Client: The target is a DUF4254 domain-containing protein from Nocardia, possibly just one domain of it, and the binder is a nanobody.

Target: MDEFVPPTALQRFRTGHEAGVARQIALPSARELVSALFGRHVAAHPLSRWACQLADLHDPQADPGHVSAAQICDLVHEIDLWIELHVPQHRLGAALHTETLGTVIDHIAATQNRIHAELSGWHGSDCPPLRAAWHRLAELVDSYDDLVHDVVRGVRRLPAPARGG

Starting nanobody: EVQLQASGGGLVQAGGSLRLSCAASGSGYIPELVAWYRQSPGKERELVAKSYHFTTEMADSVKGRFTISNDAAKNTVDLQMNSLKPEDTAVYYCNAMGRQWEVKDQMILNVWGQGTQVTVSS

The two are predicted to dock like this:
């Protein structure tokens, strides 16, 4: 008969009053990421802030002379290092997902940037490129939420961060 | 079943102010772009203001007099209209494009509100 003491209020209580807030960092939902990207709230979670930075880098007019591809790779790597540090992924039988979470978040940020570009010219009428980008974002959002749910439950695991250089 | 409700119209003297509000209803609908349009009799509908991301865009004819504000907690976008002129007399419509987060597939909906009359007397 296995007896567990699952993570409980007692365990959270002990870790919750140590060095502050970092012990129970939940992953943001896709809704939280997208809400930050649309400017509906100030992004508090580190992943949401990095997603906003990725979105800015996908705008070629954001910084003249900017080398966007290299900086995107650096941000994705930074996200993936953060994930490796804060998200436990040592589960027997967990299926390996094909992309890192940083790459998945980059896809969301890039698609949001495309939507923002199309919205600048939108005048309330049907716009097939805008509708296609919104549909793509919906697919990415659903996939992100499913992935995060599975990772947190140990059903899936994420690839290791890519090596720099 | 997503609906937009525009409100706050009325009669006002030239130089006066009005505040229009566009409220979204429907389970889980979050507007990601909101626009205000107006239409005077015999004229085509024209864009007044558009809000998306951290960007607001105002028609040249209303810059400096109108401002747009977003209240994400109330799920509303308001149009503050100051220094109103008789030329601002029109039916004002709000339009939103957003997604309904509380339904499966997160449908993307382009929604128009009913108009609200603004009349500016000289």
């Amino acid at each position: 008969m296995d007896e567990f003491v699952p993570p409980t209020a007692l365990q959270r209580f002990r870790t919750g009053h140590e060095a502050g807030v970092a012990r129970q960092i939940a992953l943001p939902s896709a809704r939280e990421l997208v809400s930050a990207l649309f400017g509906r709230h100030v992004a508090a979670h580190p992943l949401s802030r990095w997603a906003c930075q990725l979105a800015d880098l996908h705008d070629p007019q954001a910084d003249p002379g900017h080398v966007s591809a290299a900086q995107i790779c650096d941000l994705v790597h930074e996200i993936d290092l953060w994930i490796e540090l804060h998200v436990p992924q040592h589960r027997l039988g967990a299926a390996l997902h094909t992309e890192t979470l940083g790459t998945v978040i980059d896809h969301i940020a890039a698609t949001q940037n495309r939507i923002h570009a199309e919205l600048s010219g939108w005048h309330g009428s049907d716009c097939p490129p805008l509708r296609a980008a919104w549909h793509r974002l919906a697919e990415l959002v659903d996939s992100y939420d499913d992935l995060v749910h599975d990772v947190v439950r140990g059903v899936r695991r994420l690839p290791a961060p890519a090596r720099g250089g | 079943e997503v609906q937009l409700q525009a409100s706050g119209g009325g009669l006002v003297q030239a130089g006066g102010s009005l505040r229009l509000s566009c409220a979204a209803s429907g389970s889980g609908y979050i507007p990601e772009l909101v626009a205000w349009y107006r239409q005077s009799p015999g004229k085509e509908r024209e864009l007044v203001a558009k809000s998306y991301h951290f960007t607001t865009e105002m028609a040249d004819s209303v810059k400096g007099r109108f401002t747009i504000s977003n209240d994400a907690a109330k799920n509303t976008v308001d149009l503050q209209m100051n220094s109103l002129k008789p030329e601002d007399t029109a039916v004002y419509y709000c339009n939103a494009m957003g997604r309904q987060w509380e339904v499966k597939d997160q449908m993307i909906l382009n929604v128009w509100g009913q108009g609200t009359q603004v009349t500016v007397s000289s």

Where do they meet?

Consultant: On a largely helical surface, where the target's Phe38, Leu119, Trp122 and Trp134 offer hydrophobic contact, flanked by charges such as Arg31 and Asp142. All structures and binding effects here are model predictions, not experimental findings. Numbering runs sequentially along each chain, with no antibody scheme. Each mutant alters the template, the best nanobody so far.

Client: What do F54E and R99K do together?

Consultant: They are predicted to be damaging. Phe54 in CDR2 rests against target Gly39, while Arg99 in CDR3 grazes target Trp134, Leu137 and Ala138. The mutant cannot be placed reliably, so neither mutation can be singled out.

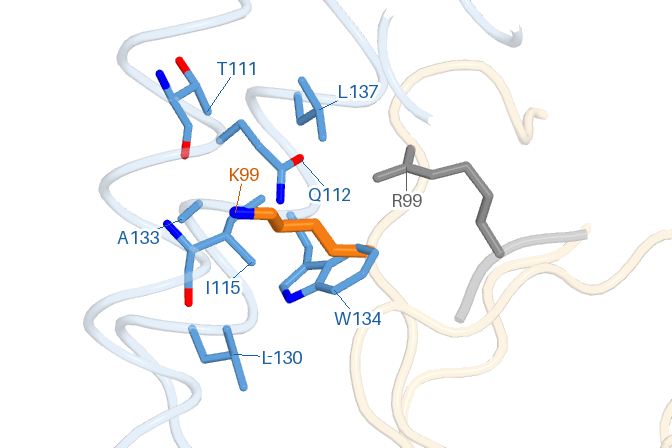
R99K is overlaid on the template's pose near target Trp134 and Leu137, with the old side chain gray, the new orange and target residues blue. Here and below, any dashes link polar atoms that lie close in one sampled model; the discussion ignores those that don't recur across predictions.

Client: And F54Y alone?

Consultant: It is predicted to be tolerated, with no real gain, so the template stays. Tyrosine keeps the aromatic ring against target Gly39, and its hydroxyl finds no new partner.

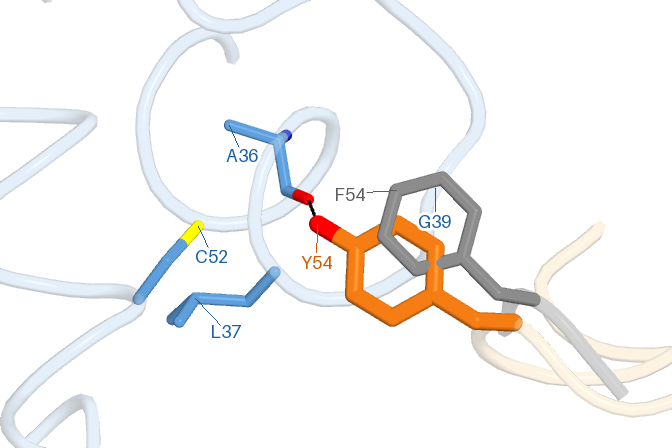
F54Y is shown with target Leu37 and Gly39.

Client: What about Q106G in CDR3?

Consultant: That is predicted to be damaging. Gln106 hydrogen-bonds to target Asp142, whereas the glycine mutant has no dependable pose. Removing the side chain may leave the loop less supported and more flexible.

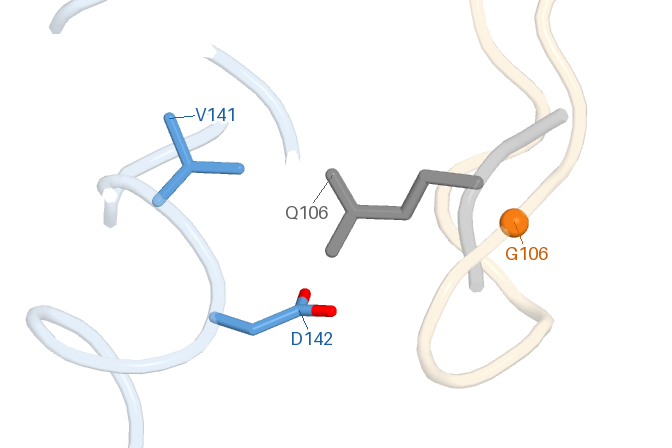
Q106G is shown with target Val141 and Asp142.

Client: Suppose we combine G28E and I108M.

Consultant: The pair is predicted to be advantageous and becomes the template. In CDR1, Gly28 has no steady contact, but Glu28 forms a salt bridge with target Arg31. In CDR3, Ile108 meets target Trp134, and the longer methionine also reaches Leu130 and Arg131. Either gain could offset what is lost: His53's backbone hydrogen bond to target Phe38 and Trp101's contact with target Ala30.

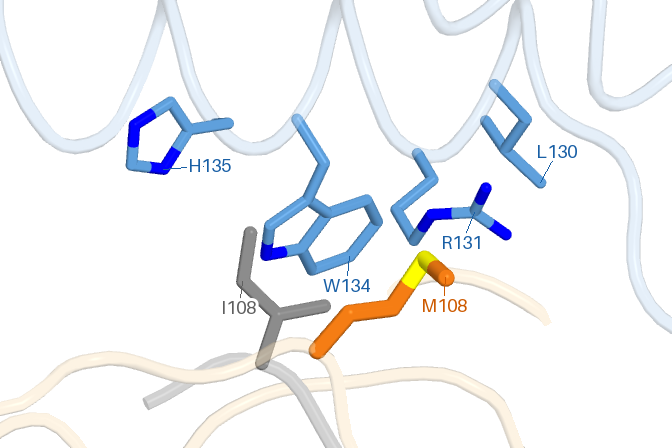
I108M is shown with target Leu130, Arg131 and Trp134.

Client: How does H53Q with W101D fare?

Consultant: It is predicted to be severely damaging. His53 in CDR2 lies against target His116, and Trp101 in CDR3 covers target Arg31, Val34 and Val141. No credible pose remains. A small, charged aspartate seems ill suited to those valines, though the glutamine may also contribute.

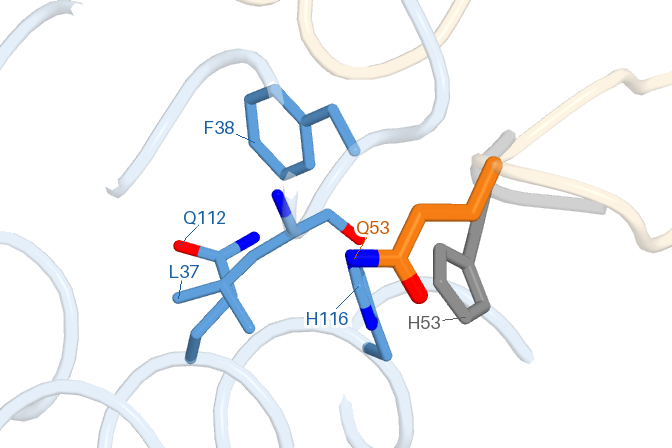
H53Q is overlaid on the template's pose beside target Phe38 and His116.

Client: And K50R with Y52Q, both in CDR2?

Consultant: This mutant is predicted to be damaging. Lys50 hydrogen-bonds to the target backbone at Leu119, Ser120 and Trp122, while arginine misses Ser120. Tyr52 lies against target Leu119 and Ser120, bonding to the latter, but glutamine bonds to His116 instead. The pose shifts, and Met108 leaves target Leu130 and Arg131. The original pair apparently fits this stretch more closely.

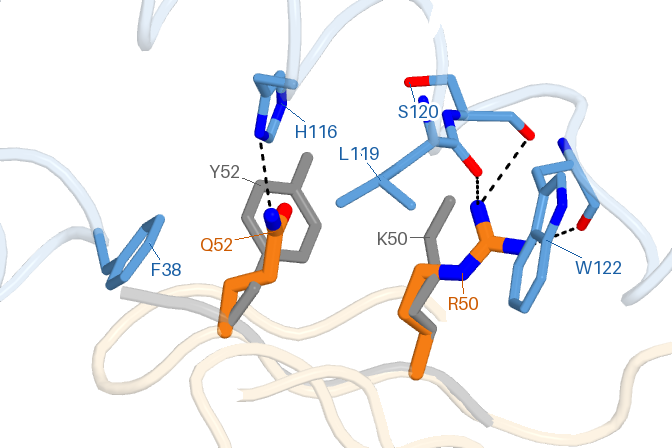
K50R and Y52Q are shown near target His116, Leu119, Ser120 and Trp122, with the template overlaid on the new pose.

Client: What happens with L33F and R99Q?

Consultant: They are predicted to be damaging too. In CDR1, phenylalanine meets the same target residues as leucine, Leu119 and Trp122. Gln99 gives up arginine's contact with target Trp134 and only brushes Val34, while Met108 loses target Leu130. Thinner hydrophobic coverage may be the cause.

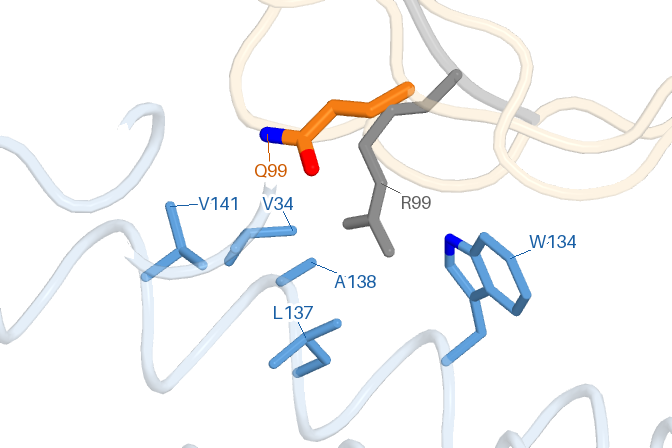
R99Q is shown with target Val34 and Trp134.

Client: What of M97I in CDR3?

Consultant: It is predicted to be advantageous and is carried forward. The pose shifts, yet both side chains touch target Trp122 and Trp134, so the contacts do not explain the gain. The stiffer, branched isoleucine may simply sit better against those rings.

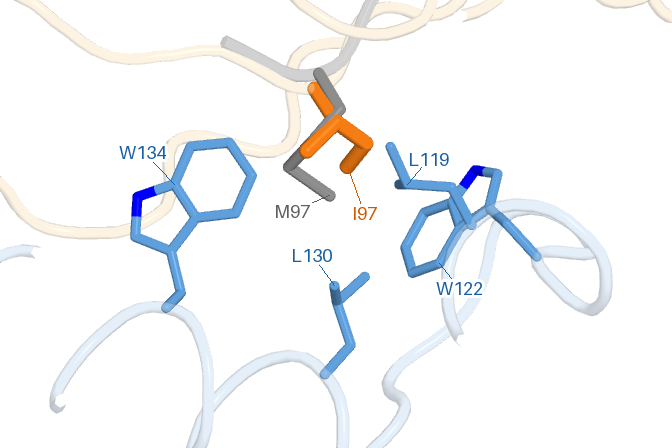
M97I is shown with target Trp122 and Trp134.

Client: And E57L in CDR2?

Consultant: That one is predicted to be heavily damaging. Glu57 only skims target Ser120, whereas leucine presses against His116, Leu119 and Ser120. But the nanobody shifts, breaking Glu28's salt bridge to target Arg31 and framework Tyr37's contacts with target His123, including a backbone hydrogen bond. The local gain seems to cost anchors elsewhere.

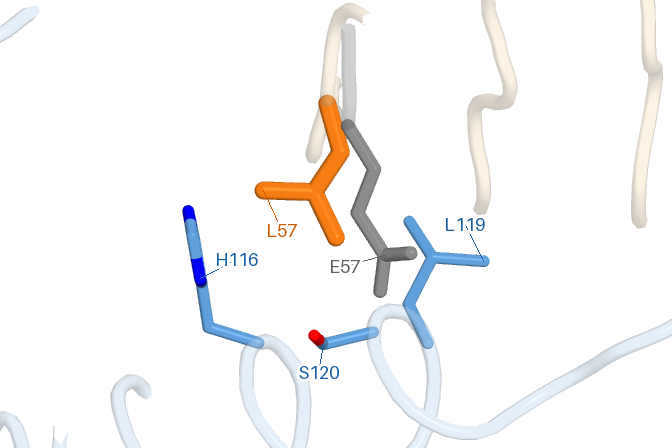
E57L is shown near target His116, Leu119 and Ser120, with the template overlaid on the new pose.

Client: How about D105Q with M108N?

Consultant: Together these CDR3 mutations are predicted to be very damaging. Gln105 removes a negative charge close to target Asp142, which ought to help. Asn108 keeps target Trp134 and bonds to its backbone, but loses Leu130 and Arg131 as the pose shifts. Shortening that hydrophobic side chain to a polar one is the likelier cause.

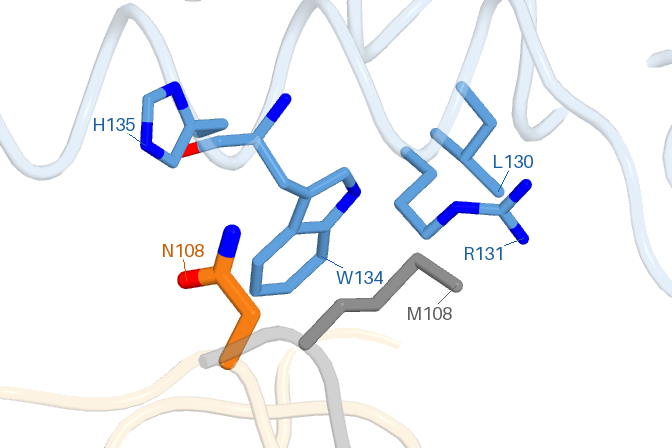
M108N is shown with target Leu130, Arg131 and Trp134.

Client: Then D105G by itself?

Consultant: It is predicted to be tolerated but no better, so it is not kept. The like-charge pairing disappears, and glycine just grazes target Val141 and Asp142. A shifted pose trades contacts: Tyr52 gains a hydrogen bond to target His116, for instance, while Glu32 loses target Trp134. Asp105 appears dispensable, which further implicates M108N in the previous mutant.

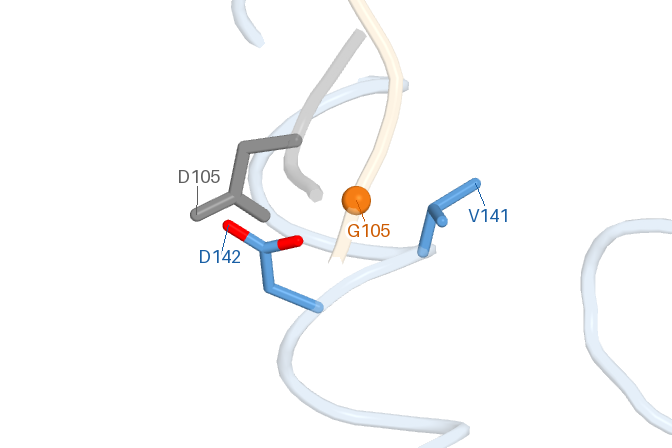
D105G is shown near target Val141 and Asp142, with the template overlaid on the new pose.

Client: What do Y52R and F54L do?

Consultant: They are predicted to be strongly damaging. The nanobody docks differently: Arg52 abandons target Leu119 and Ser120 for Phe38, a salt bridge with Asp59 and a hydrogen bond to Asn113. Leu54 leaves target Gly39 and hardly reaches Asp56. The new polar contacts apparently cannot replace the original arrangement.

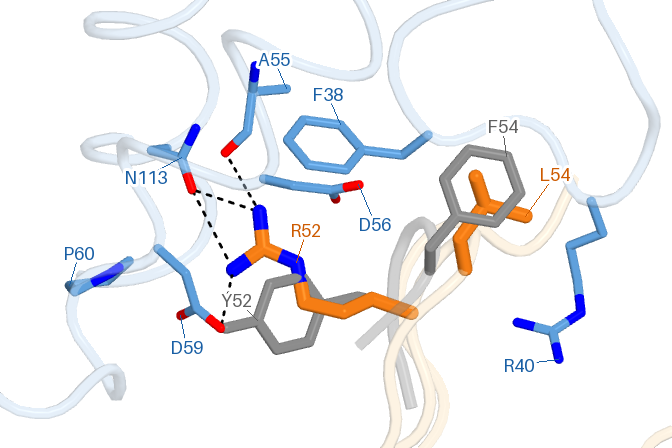
Y52R and F54L are shown near target Phe38, Asp56, Asp59 and Asn113, with the template overlaid on the new pose.

Client: And I30Y with E32S in CDR1?

Consultant: The combination is predicted to be damaging. The pose shifts, and Tyr30 trades isoleucine's contacts with target Phe38 and Arg40 for contact and a hydrogen bond with Arg31. Ser32 still meets target Phe38 and Trp134 but lacks glutamate's bond to Gln112. Poorer coverage of Phe38 may be responsible.

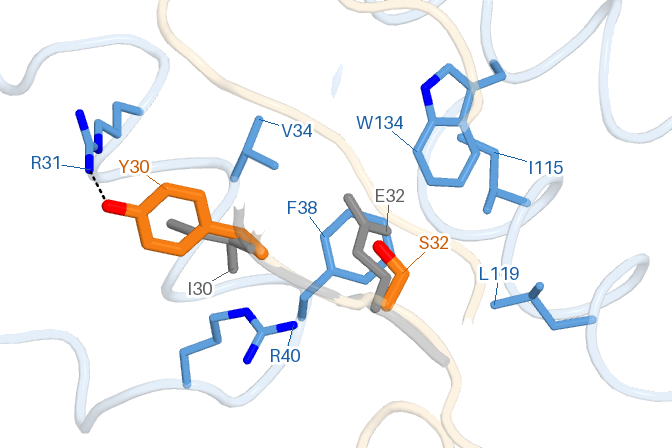
I30Y and E32S are shown with target Arg31, Phe38, Arg40 and Trp134.

Client: What about E32Y with H53F?

Consultant: These are predicted to be tolerated, leaving the template unchanged. Tyr32 keeps target Phe38 and Trp134, adds Val34 and Arg40, and bonds to Ser35 instead of Gln112. Phe53 adds target Gln112 and Leu119 but loses histidine's bond to the Leu37 backbone. In the shifted pose, Arg99 leaves target Trp134 and pairs with Asp142. Gains and losses seem to cancel.

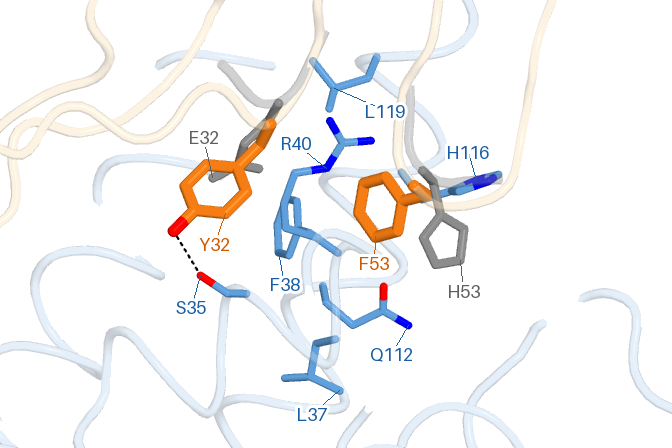
E32Y and H53F are shown with target Ser35, Phe38, His116 and Leu119.

Client: How does E32L with Q106L come out?

Consultant: It is predicted to be advantageous and becomes the template. Leu32 drops the bond to target Gln112 but adds Leu119 to Phe38 and Trp134. Gln106 by now only skims the target, whereas Leu106 nestles among its Val34, Trp134, Leu137, Ala138 and Val141, with a backbone hydrogen bond to Trp134. The pose shifts, and His53 and Phe54 lose contacts around target Phe38. Both leucines plausibly suit this hydrophobic surface, though their effects cannot be separated.

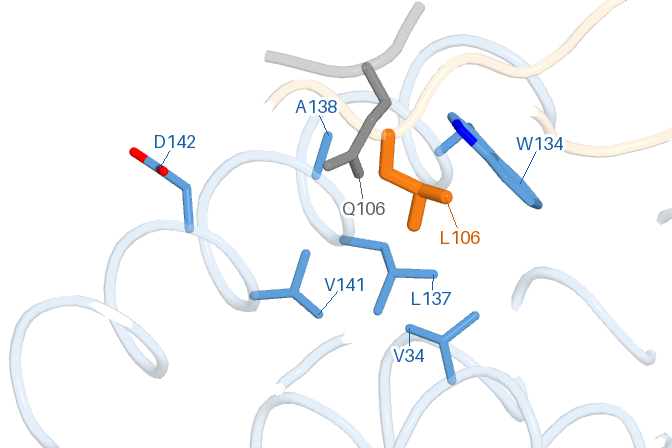
Q106L is shown with target Val34, Trp134, Leu137, Ala138 and Val141.

Client: And Y52V?

Consultant: This mutation is predicted to be severely damaging. Valine still touches target His116 and Leu119, but loses Ser120 and tyrosine's hydrogen bond to His116. As the pose shifts, Leu33 leaves target Trp122 and Ile97 leaves target Leu119. The large ring probably helps seat its neighbors.

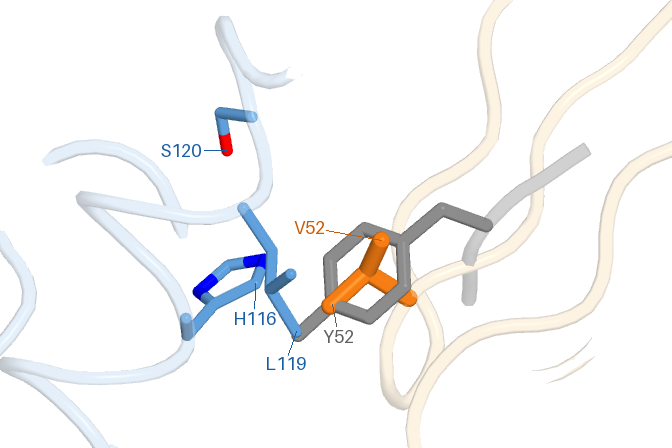
Y52V is shown with target His116, Leu119 and Ser120.

Client: Which design is best overall?

Consultant: The one carrying G28E, E32L, M97I, Q106L and I108M. It is predicted to be far better than the start, with a confidently modelled interface.

Final nanobody: EVQLQASGGGLVQAGGSLRLSCAASGSEYIPLLVAWYRQSPGKERELVAKSYHFTTEMADSVKGRFTISNDAAKNTVDLQMNSLKPEDTAVYYCNAIGRQWEVKDLMMLNVWGQGTQVTVSS

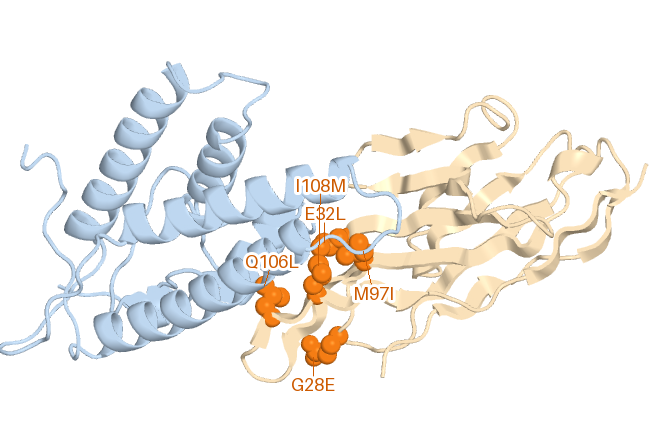
The final complex is shown with the target pale blue, the nanobody pale orange and the changed side chains as orange spheres.

Client: So what does this target want from a binder?

Consultant: The predictions favor hydrophobic coverage of the surface around the target's Leu119, Trp122 and Trp134. The nanobody supplies it through aliphatic side chains at 32, 33, 97 and 106 and a long methionine at 108, with Trp101 over target Val34 and Val141. Tyrosine is favored at 52, where every replacement appears in a poorer mutant.

Polar anchors surround that core: Lys50 and Tyr37 bond to the target backbone around Trp122, while Glu28 and Lys104 pair with target Arg31 and Asp146. Position 105 can do without its charge.

The predictions argue against glycine at 106, leucine at 57 and a smaller residue at 52. Short polar side chains at 101 and 108 also look unfavorable, though that evidence comes from double mutants. Added contacts appear to be of little use when they displace the existing anchors.